# Mutating a helical minibinder against a cyanobacterial coiled-coil protein

The target was a coiled coil domain-containing protein from Cyanobacteriota.

Target sequence: MQAELNKLNAQVDEMKAKAAQAQADTKIQYTSLLEELQTRQVAVQKQLEKLQTASQDAWEDIKIGVEAAWLDLQQSFQNAVAKFDQK

Starting design: SSEEKLEEIMEEYLEKNEEFFSIFNAPLSLFSSVEKSASSGGSSSSSSSARRFLIRFMNSILKSWRRHNEEIKEELEEIAEEEEEEEEKHHHQ

In silico complex, binder last:
Amino acid sequence: MQAELNKLNAQVDEMKAKAAQAQADTKIQYTSLLEELQTRQVAVQKQLEKLQTASQDAWEDIKIGVEAAWLDLQQSFQNAVAKFDQK
Amino acid sequence: SSEEKLEEIMEEYLEKNEEFFSIFNAPLSLFSSVEKSASSGGSSSSSSSARRFLIRFMNSILKSWRRHNEEIKEELEEIAEEEEEEEEKHHHQ
Repeated sequence: MQAELNKLNAQVDEMKAKAAQAQADTKIQYTSLLEELQTRQVAVQKQLEKLQTASQDAWEDIKIGVEAAWLDLQQSFQNAVAKFDQK
Repeated sequence: SSEEKLEEIMEEYLEKNEEFFSIFNAPLSLFSSVEKSASSGGSSSSSSSARRFLIRFMNSILKSWRRHNEEIKEELEEIAEEEEEEEEKHHHQ
């Protein structure tokens, strides 16, 4: 998890001056991305929970909801990566 | 220093999310195939067991994913308190 982060330490001096202004904004930005992704994850989980207890008659509609929520999560993740950086 | 750690945490988080997406896609694809088979008139008992298993498996993946999110949120909070790479050293008690 912590791999190869020595170079980040070497950048500390260079980034401290910039970070002093942007640190609070950066934290808010990253927390907002996390919250959006988490909201979408919860939406997928709620749809799956409906399937666990659903009658067979309701499965097709709920399955569509699962797939839609999953696509929303995928889109939100792609947006988050684009905002953060390519990787 | 704090901003660098925030960026590092987010980079690893986004990479971990790619792993979760990969792990979740396989059972989701199988889930769709199993439902199509059931619609075609396959054995309802057999299909129902497979669907329930896949749903429980996908739920398990989502639980792990949400737990990881909570850990990341805690790390972001701790960095805001970190003041100069201090404090966390006492964790190794």

This 93-residue minibinder laid two helices along the target's helices. Its first helix covered the target's Tyr30, Trp70, Phe77 and Phe84, while its second ran past the target's Leu48 and hydrogen-bonded to Gln38, Gln41, Gln45 and Gln52. All structures and binding outcomes were computed, not measured. Each mutant was built from, and compared with, the best design so far, called the reference.

## Glu70Val

The Glu70Val mutant was predicted to bind more strongly than the starting design and became the reference. In the second helix, Glu70 had hydrogen-bonded to the target's Gln38, whereas valine made no lasting contact. The binder's Lys73 also lost its bond to Gln38. These contacts did not explain the gain, but suggested that bonding to Gln38 was dispensable.

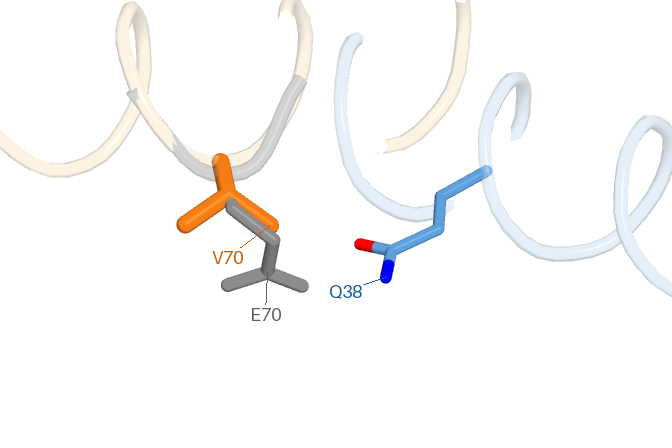
Glu70Val beside the target's Gln38, with the old side chain gray, the new one orange and target residues blue. Here and below, any dashes link polar atoms that lie close in one sampled model; only those that persist from model to model count as bonds in the text.

## Glu8Ser

Glu8Ser was predicted to be detrimental to binding and was discarded. Neither side chain held a contact with the target. Serine's lower helix propensity may have unsettled the first helix.

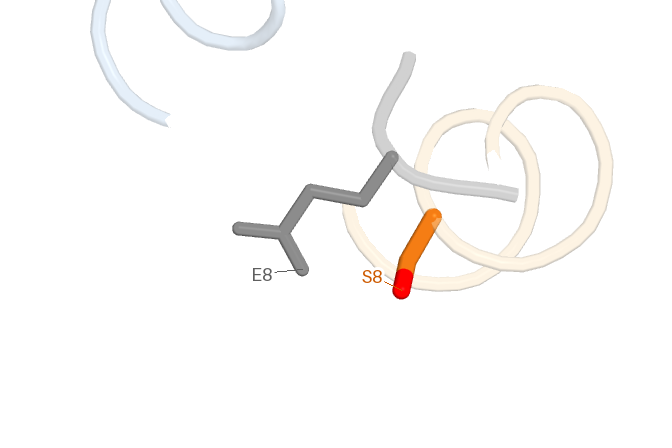
Glu8Ser, with no target residue near enough to draw.

## Phe21Trp/Arg66Glu/Lys73Val

With Phe21Trp/Arg66Glu/Lys73Val in place, predicted binding was far weaker, and the reference stood. Phe21 had nestled among the target's Trp70, Leu73, Gln74 and Phe77, Arg66 had hydrogen-bonded to its Gln45, and Lys73 had touched its Leu34. The mutant could not be placed reliably, leaving the cause unresolved.

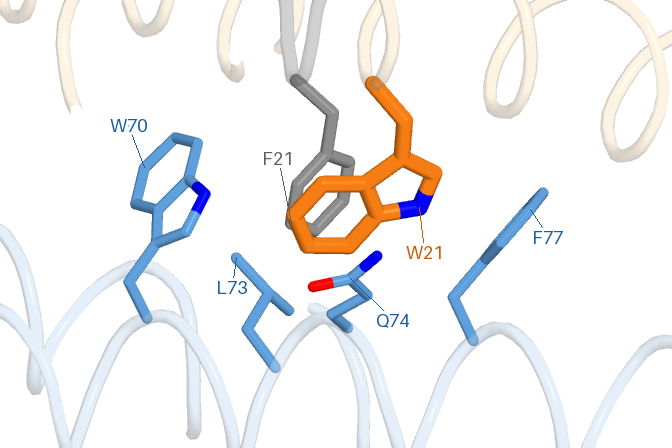
Phe21Trp with the target's Trp70, Leu73, Gln74 and Phe77.

## Glu7Asp/Leu14Phe

For predicted binding, Glu7Asp/Leu14Phe was beneficial, and both first-helix mutations were carried forward. Glu7 had only grazed the target, but the shorter aspartate hydrogen-bonded to its Tyr30. Leu14 had touched the target's Phe77 and Phe84, and phenylalanine also reached Ala80 and Val81. A broad ring plausibly suited this hydrophobic patch, although either mutation could have supplied the gain.

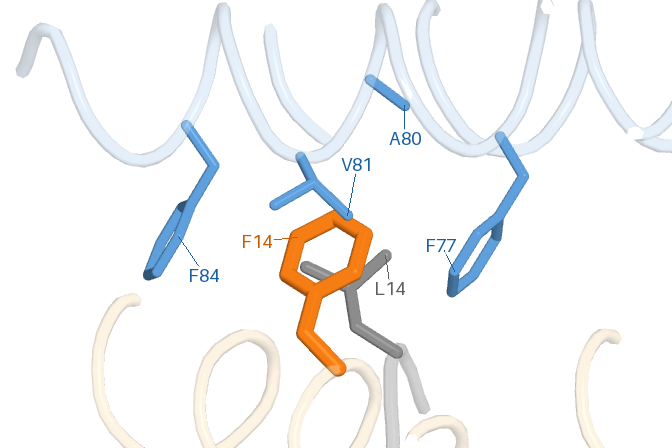
Leu14Phe with the target's Phe77, Ala80, Val81 and Phe84.

## Asp7Glu/Ser45Glu

The Asp7Glu/Ser45Glu mutant was predicted to be a much weaker binder and was dropped. Glu7 exchanged the hydrogen bond to the target's Tyr30 for a salt bridge with its Lys87. Binder position 45 had no persistent contact in either form. Losing the tyrosine bond may have mattered, but an indirect effect of Ser45Glu remained possible.

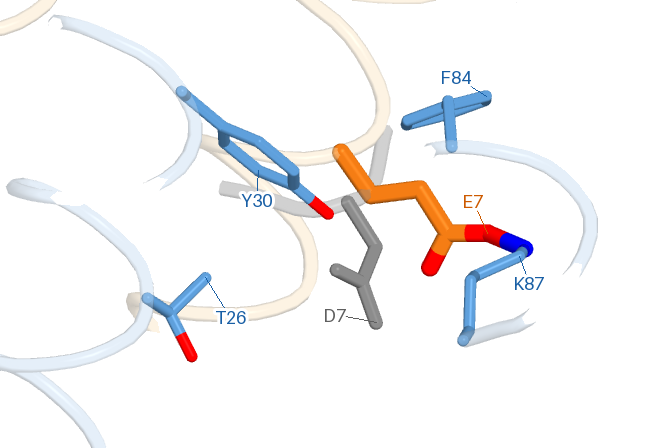
Asp7Glu with the target's Thr26, Tyr30, Phe84 and Lys87.

## Glu11Trp/Glu35Ala/Leu62Phe

Glu11Trp/Glu35Ala/Leu62Phe was predicted to be highly detrimental and was rejected. Trp11 touched the target's Phe84, as glutamate had. Ala35 removed an unfavorable approach to the target's Glu60, but also a salt bridge with its Lys63. Phe62 kept leucine's contacts and added the target's Leu48 and Leu73. The lost salt bridge or crowding by the larger rings could have outweighed that extra contact.

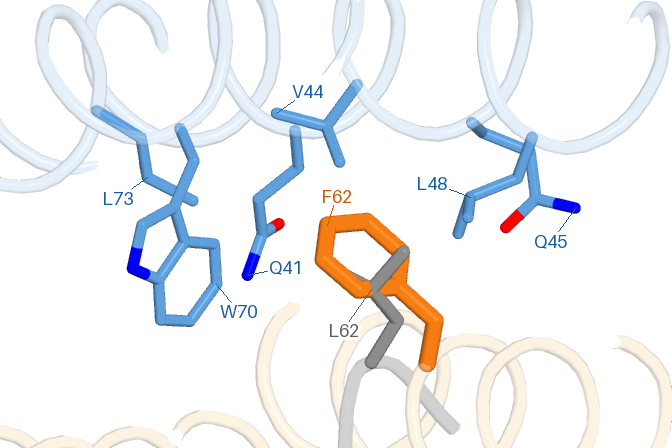
Leu62Phe with the target's Gln41, Val44, Gln45, Leu48, Trp70 and Leu73.

## Phe31Tyr/Arg66Lys/Ala80Ser

With Phe31Tyr/Arg66Lys/Ala80Ser, modelled binding was far weaker, so none was kept. The ring at binder position 31 left the target's Val66 and Glu67 for Leu51 and Trp59, staying against Lys63. Lys66 preserved the hydrogen bond to the target's Gln45 but lost Gln41, and Ser80, in a loop, gained a bond to the target's Lys27. These exchanges offered no clear explanation.

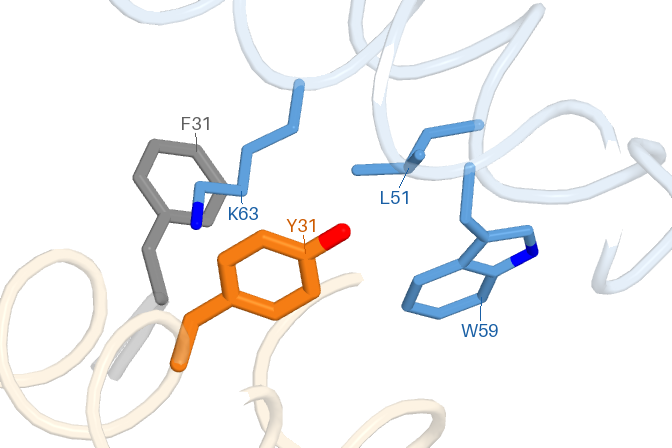
Phe31Tyr with the target's Leu51, Trp59 and Lys63, the old binder laid onto the new pose.

## Pro27Leu/Leu76Ile

Pro27Leu/Leu76Ile was harmful to predicted binding and was set aside. Pro27 had rested against the target's Trp70, which leucine did not. In the second helix, Leu76 had met the target's Tyr30, while isoleucine met Lys27 instead. Each mutation thus gave up an aromatic partner, a plausible cost.

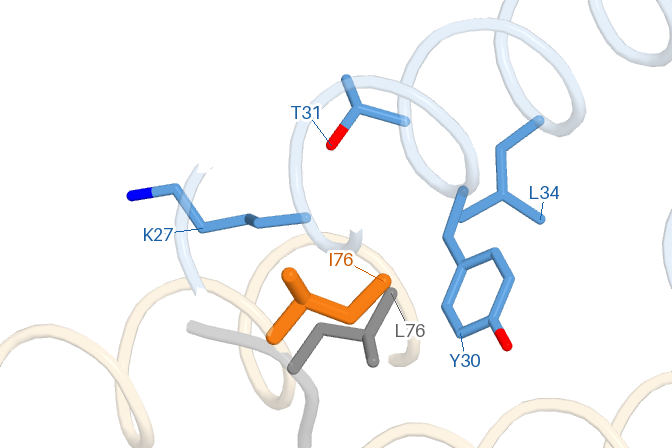
Leu76Ile with the target's Lys27, Tyr30, Thr31 and Leu34.

## Phe14Gly/Glu77Lys/Glu83Ile

The Phe14Gly/Glu77Lys/Glu83Ile mutant was predicted to bind far more weakly and was discarded. No dependable pose emerged. Glycine removed the ring covering the target's Phe77–Phe84 patch, and Lys77 reversed a charge that had paired with the target's Lys27. Both seemed likelier causes than replacing Glu83, a loop residue that had only brushed the target's Gln23.

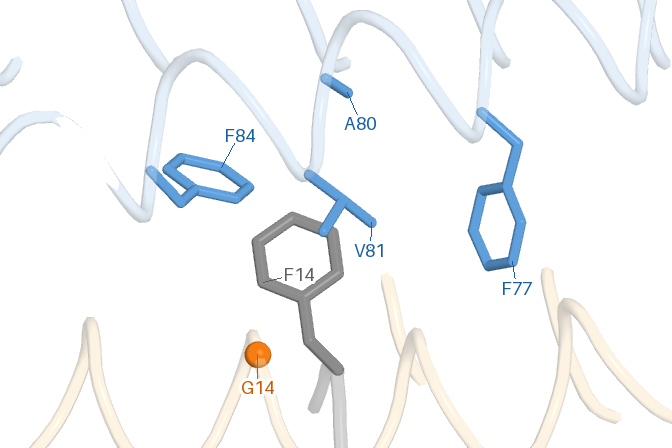
Phe14Gly with the target's Phe77, Ala80, Val81 and Phe84.

## Met58Ile/Glu77Gln

Met58Ile/Glu77Gln was predicted to be strongly detrimental, leaving the reference unchanged. Flexible Met58 had spanned the target's Leu48, Val66 and Trp70, but the shorter, branched isoleucine reached only Leu48. Gln77 reduced the salt bridge with the target's Lys27 to a hydrogen bond. Either loss could have contributed.

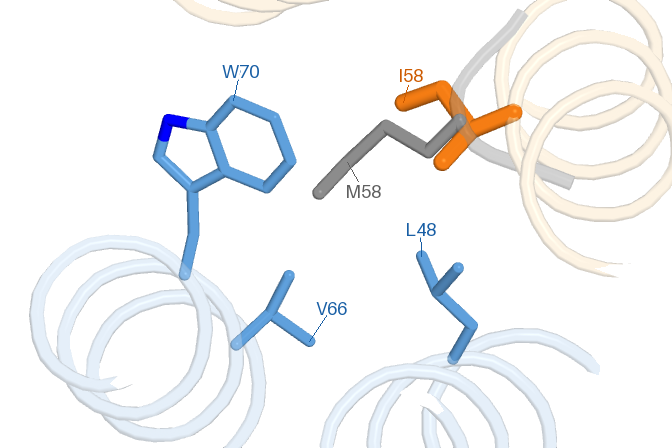
Met58Ile with the target's Leu48, Val66 and Trp70.

## Ser2Tyr

With Ser2Tyr in place, predicted binding was about the same, and serine was retained. Both residues touched the target's Gln23 from the tip of the first helix, where extra bulk apparently offered little.

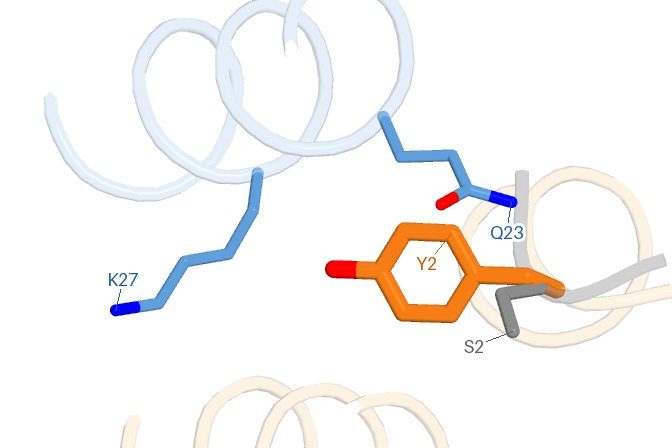
Ser2Tyr with the target's Gln23 and Lys27.

## Asp7Glu/Phe14Ile

For predicted binding, Asp7Glu/Phe14Ile was very harmful, and it was rejected. Glu7 again lacked the bond to the target's Tyr30. Ile14 kept the target's Val81 and Phe84 but lost Phe77 and Ala80. This supported the aspartate and phenylalanine pairing without separating their contributions.

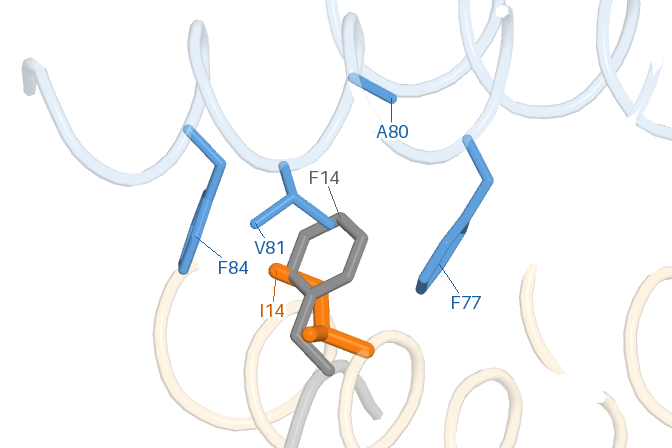
Phe14Ile with the target's Phe77, Ala80, Val81 and Phe84.

## Phe14Tyr/Phe21Ser

The Phe14Tyr/Phe21Ser mutant was a far weaker binder in the model and was dropped. Its position on the target was uncertain. Both phenylalanines had contacted the target's Phe77, so adding a hydroxyl to one and replacing the other with a small polar residue may have spoiled that hydrophobic contact.

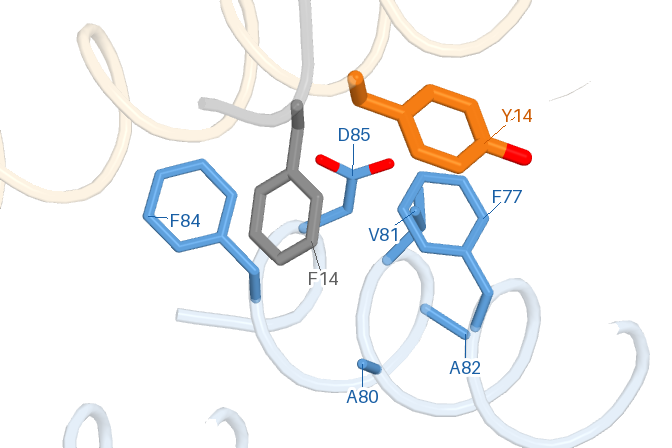
Phe14Tyr laid onto the earlier design's pose, with the target's Phe77, Ala80, Val81, Ala82, Phe84 and Asp85.

## Phe31Val/Asn69Arg

Phe31Val/Asn69Arg was predicted to be severely detrimental and was not kept. Again no trustworthy pose was found. Valine may have been too short to replace Phe31 against the target's Lys63, Val66 and Glu67. Arginine may have been too large where Asn69 had skimmed the target's Leu34, Leu37, Gln38 and Gln41.

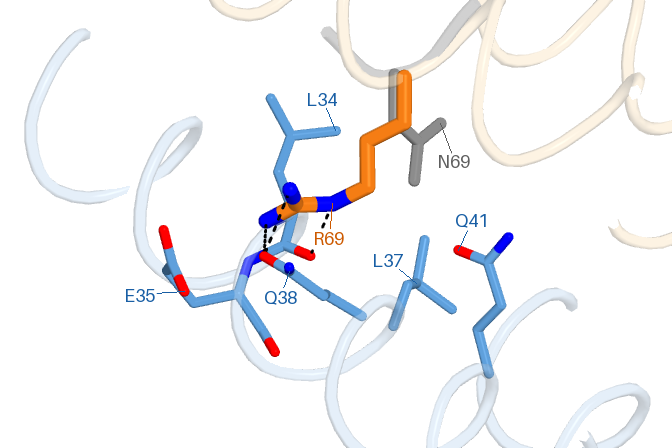
Asn69Arg with the target's Leu34, Glu35, Leu37, Gln38 and Gln41.

## Ser2Tyr/Trp65Leu

With Ser2Tyr/Trp65Leu, predicted binding was weaker, and the reference stood. Tyr2 still touched the target's Gln23 and had been neutral alone, which implicated Trp65Leu. Tryptophan had reached from the second helix to the target's Gln41, Leu73 and Phe77, whereas leucine only grazed Gln41, probably leaving a gap.

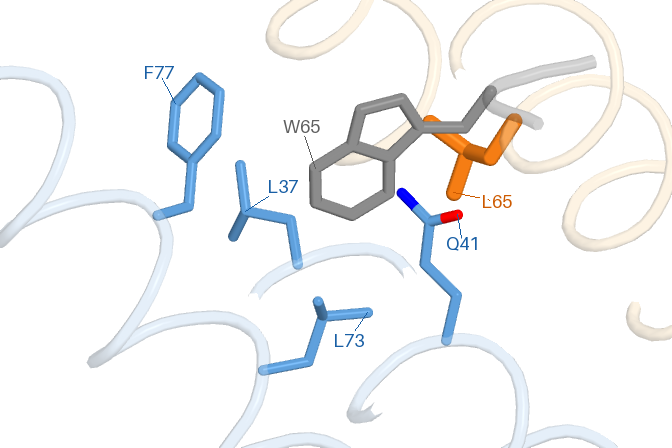
Trp65Leu with the target's Leu37, Gln41, Leu73 and Phe77.

## Asn17Ser/Leu62Ile

Asn17Ser/Leu62Ile was beneficial for predicted binding and gave a new reference. Ser17 stayed against the target's Phe77, while Ile62 kept the target's Val44 and Gln45 but released Gln41 and Trp70. The binder's Phe21 regained the target's Trp70 and Leu73, but it had also done so in weaker mutants. Compact side chains may have eased the fit, though the contacts did not establish this.

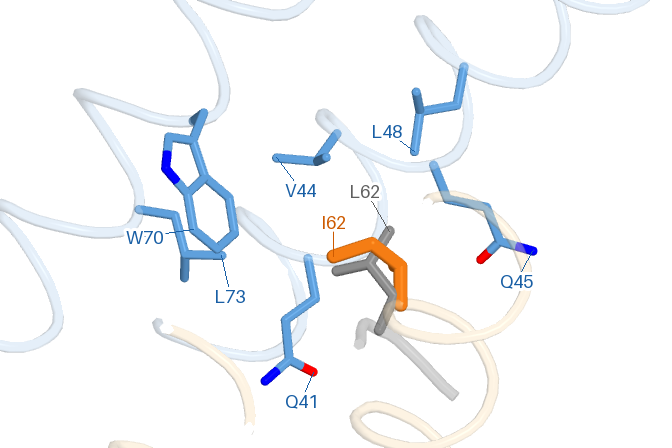
Leu62Ile with the target's Gln41, Val44, Gln45, Leu48, Trp70 and Leu73.

## Phe21Ile/Ser32Arg/Asn59Ile

The Phe21Ile/Ser32Arg/Asn59Ile mutant was predicted to be a stronger binder and became the reference. Ile21 lost the target's Leu73 and Gln74 but maintained hydrophobic contact with Trp70 and Phe77. Arg32 formed a salt bridge with the target's Glu67, which serine had scarcely reached. Ile59 traded a hydrogen bond to the target's Gln52 for packing against Leu48, Glu49 and Gln52. The charge pair and broader packing were both plausible contributors.

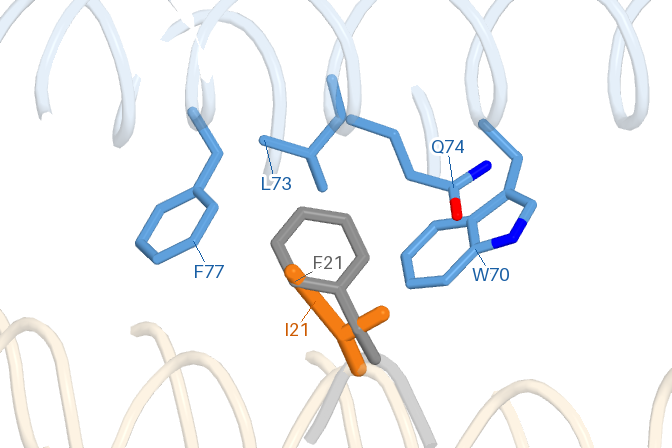
Phe21Ile with the target's Trp70, Leu73, Gln74 and Phe77.

## Ser2Ala/Asn69Ser

Ser2Ala/Asn69Ser was predicted to be neutral and was not adopted. Ala2 still touched the target's Gln23. Ser69 lost asparagine's hydrogen bond to the backbone of the target's Leu34, but kept the bond to Gln41 and touched Gln38. The binder's Tyr13 also gained a bond to the target's Gln41, perhaps compensating.

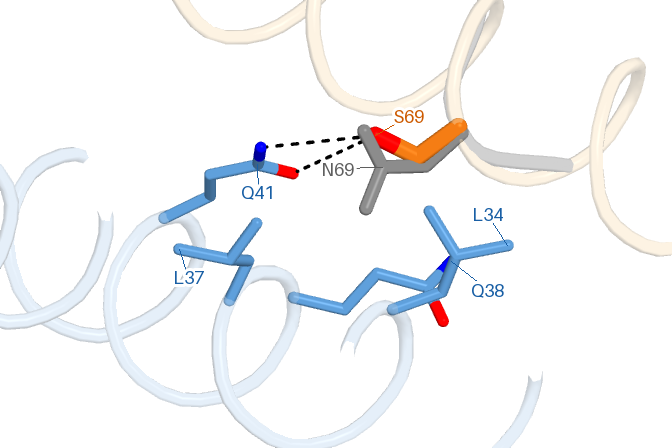
Asn69Ser with the target's Leu34, Leu37, Gln38 and Gln41.

## The final design

The best design carried Glu7Asp/Leu14Phe/Asn17Ser/Phe21Ile/Ser32Arg/Asn59Ile/Leu62Ile/Glu70Val. It was predicted to bind far better than the starting design, with a confidently modelled interface.

Final sequence: SSEEKLDEIMEEYFEKSEEFISIFNAPLSLFRSVEKSASSGGSSSSSSSARRFLIRFMISIIKSWRRHNVEIKEELEEIAEEEEEEEEKHHHQ

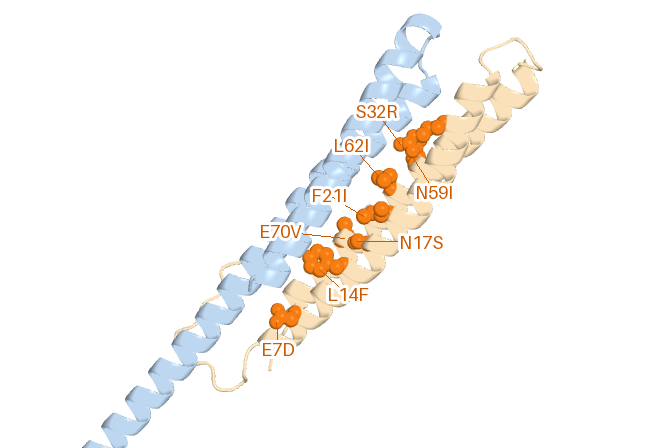
The final complex, with the target pale blue, the binder pale orange and side chains that differ from the start as orange spheres.

## What the target wanted

The predictions favored hydrophobic coverage of the target's Trp70, Phe77 and Phe84, and of the surface around its Val44 and Leu48. On the binder, this meant phenylalanine at 14 and 31, tryptophan at 65, methionine at 58, and isoleucine at 21, 59 and 62. Favored polar partners were the binder's Asp7 for the target's Tyr30, Arg32 for Glu67, Glu35 for Lys63, and Arg66 for Gln45. Binder position 2 was tolerant, and 69 accepted small polar residues.

The predictions argued against shrinking the side chains at binder positions 14, 31, 58 and 65, adding bulk at 62 or 69, removing the negative charge at 35 or 77, and placing serine at 8. Most of these mutations were tested in combination, so their individual effects remained inferences.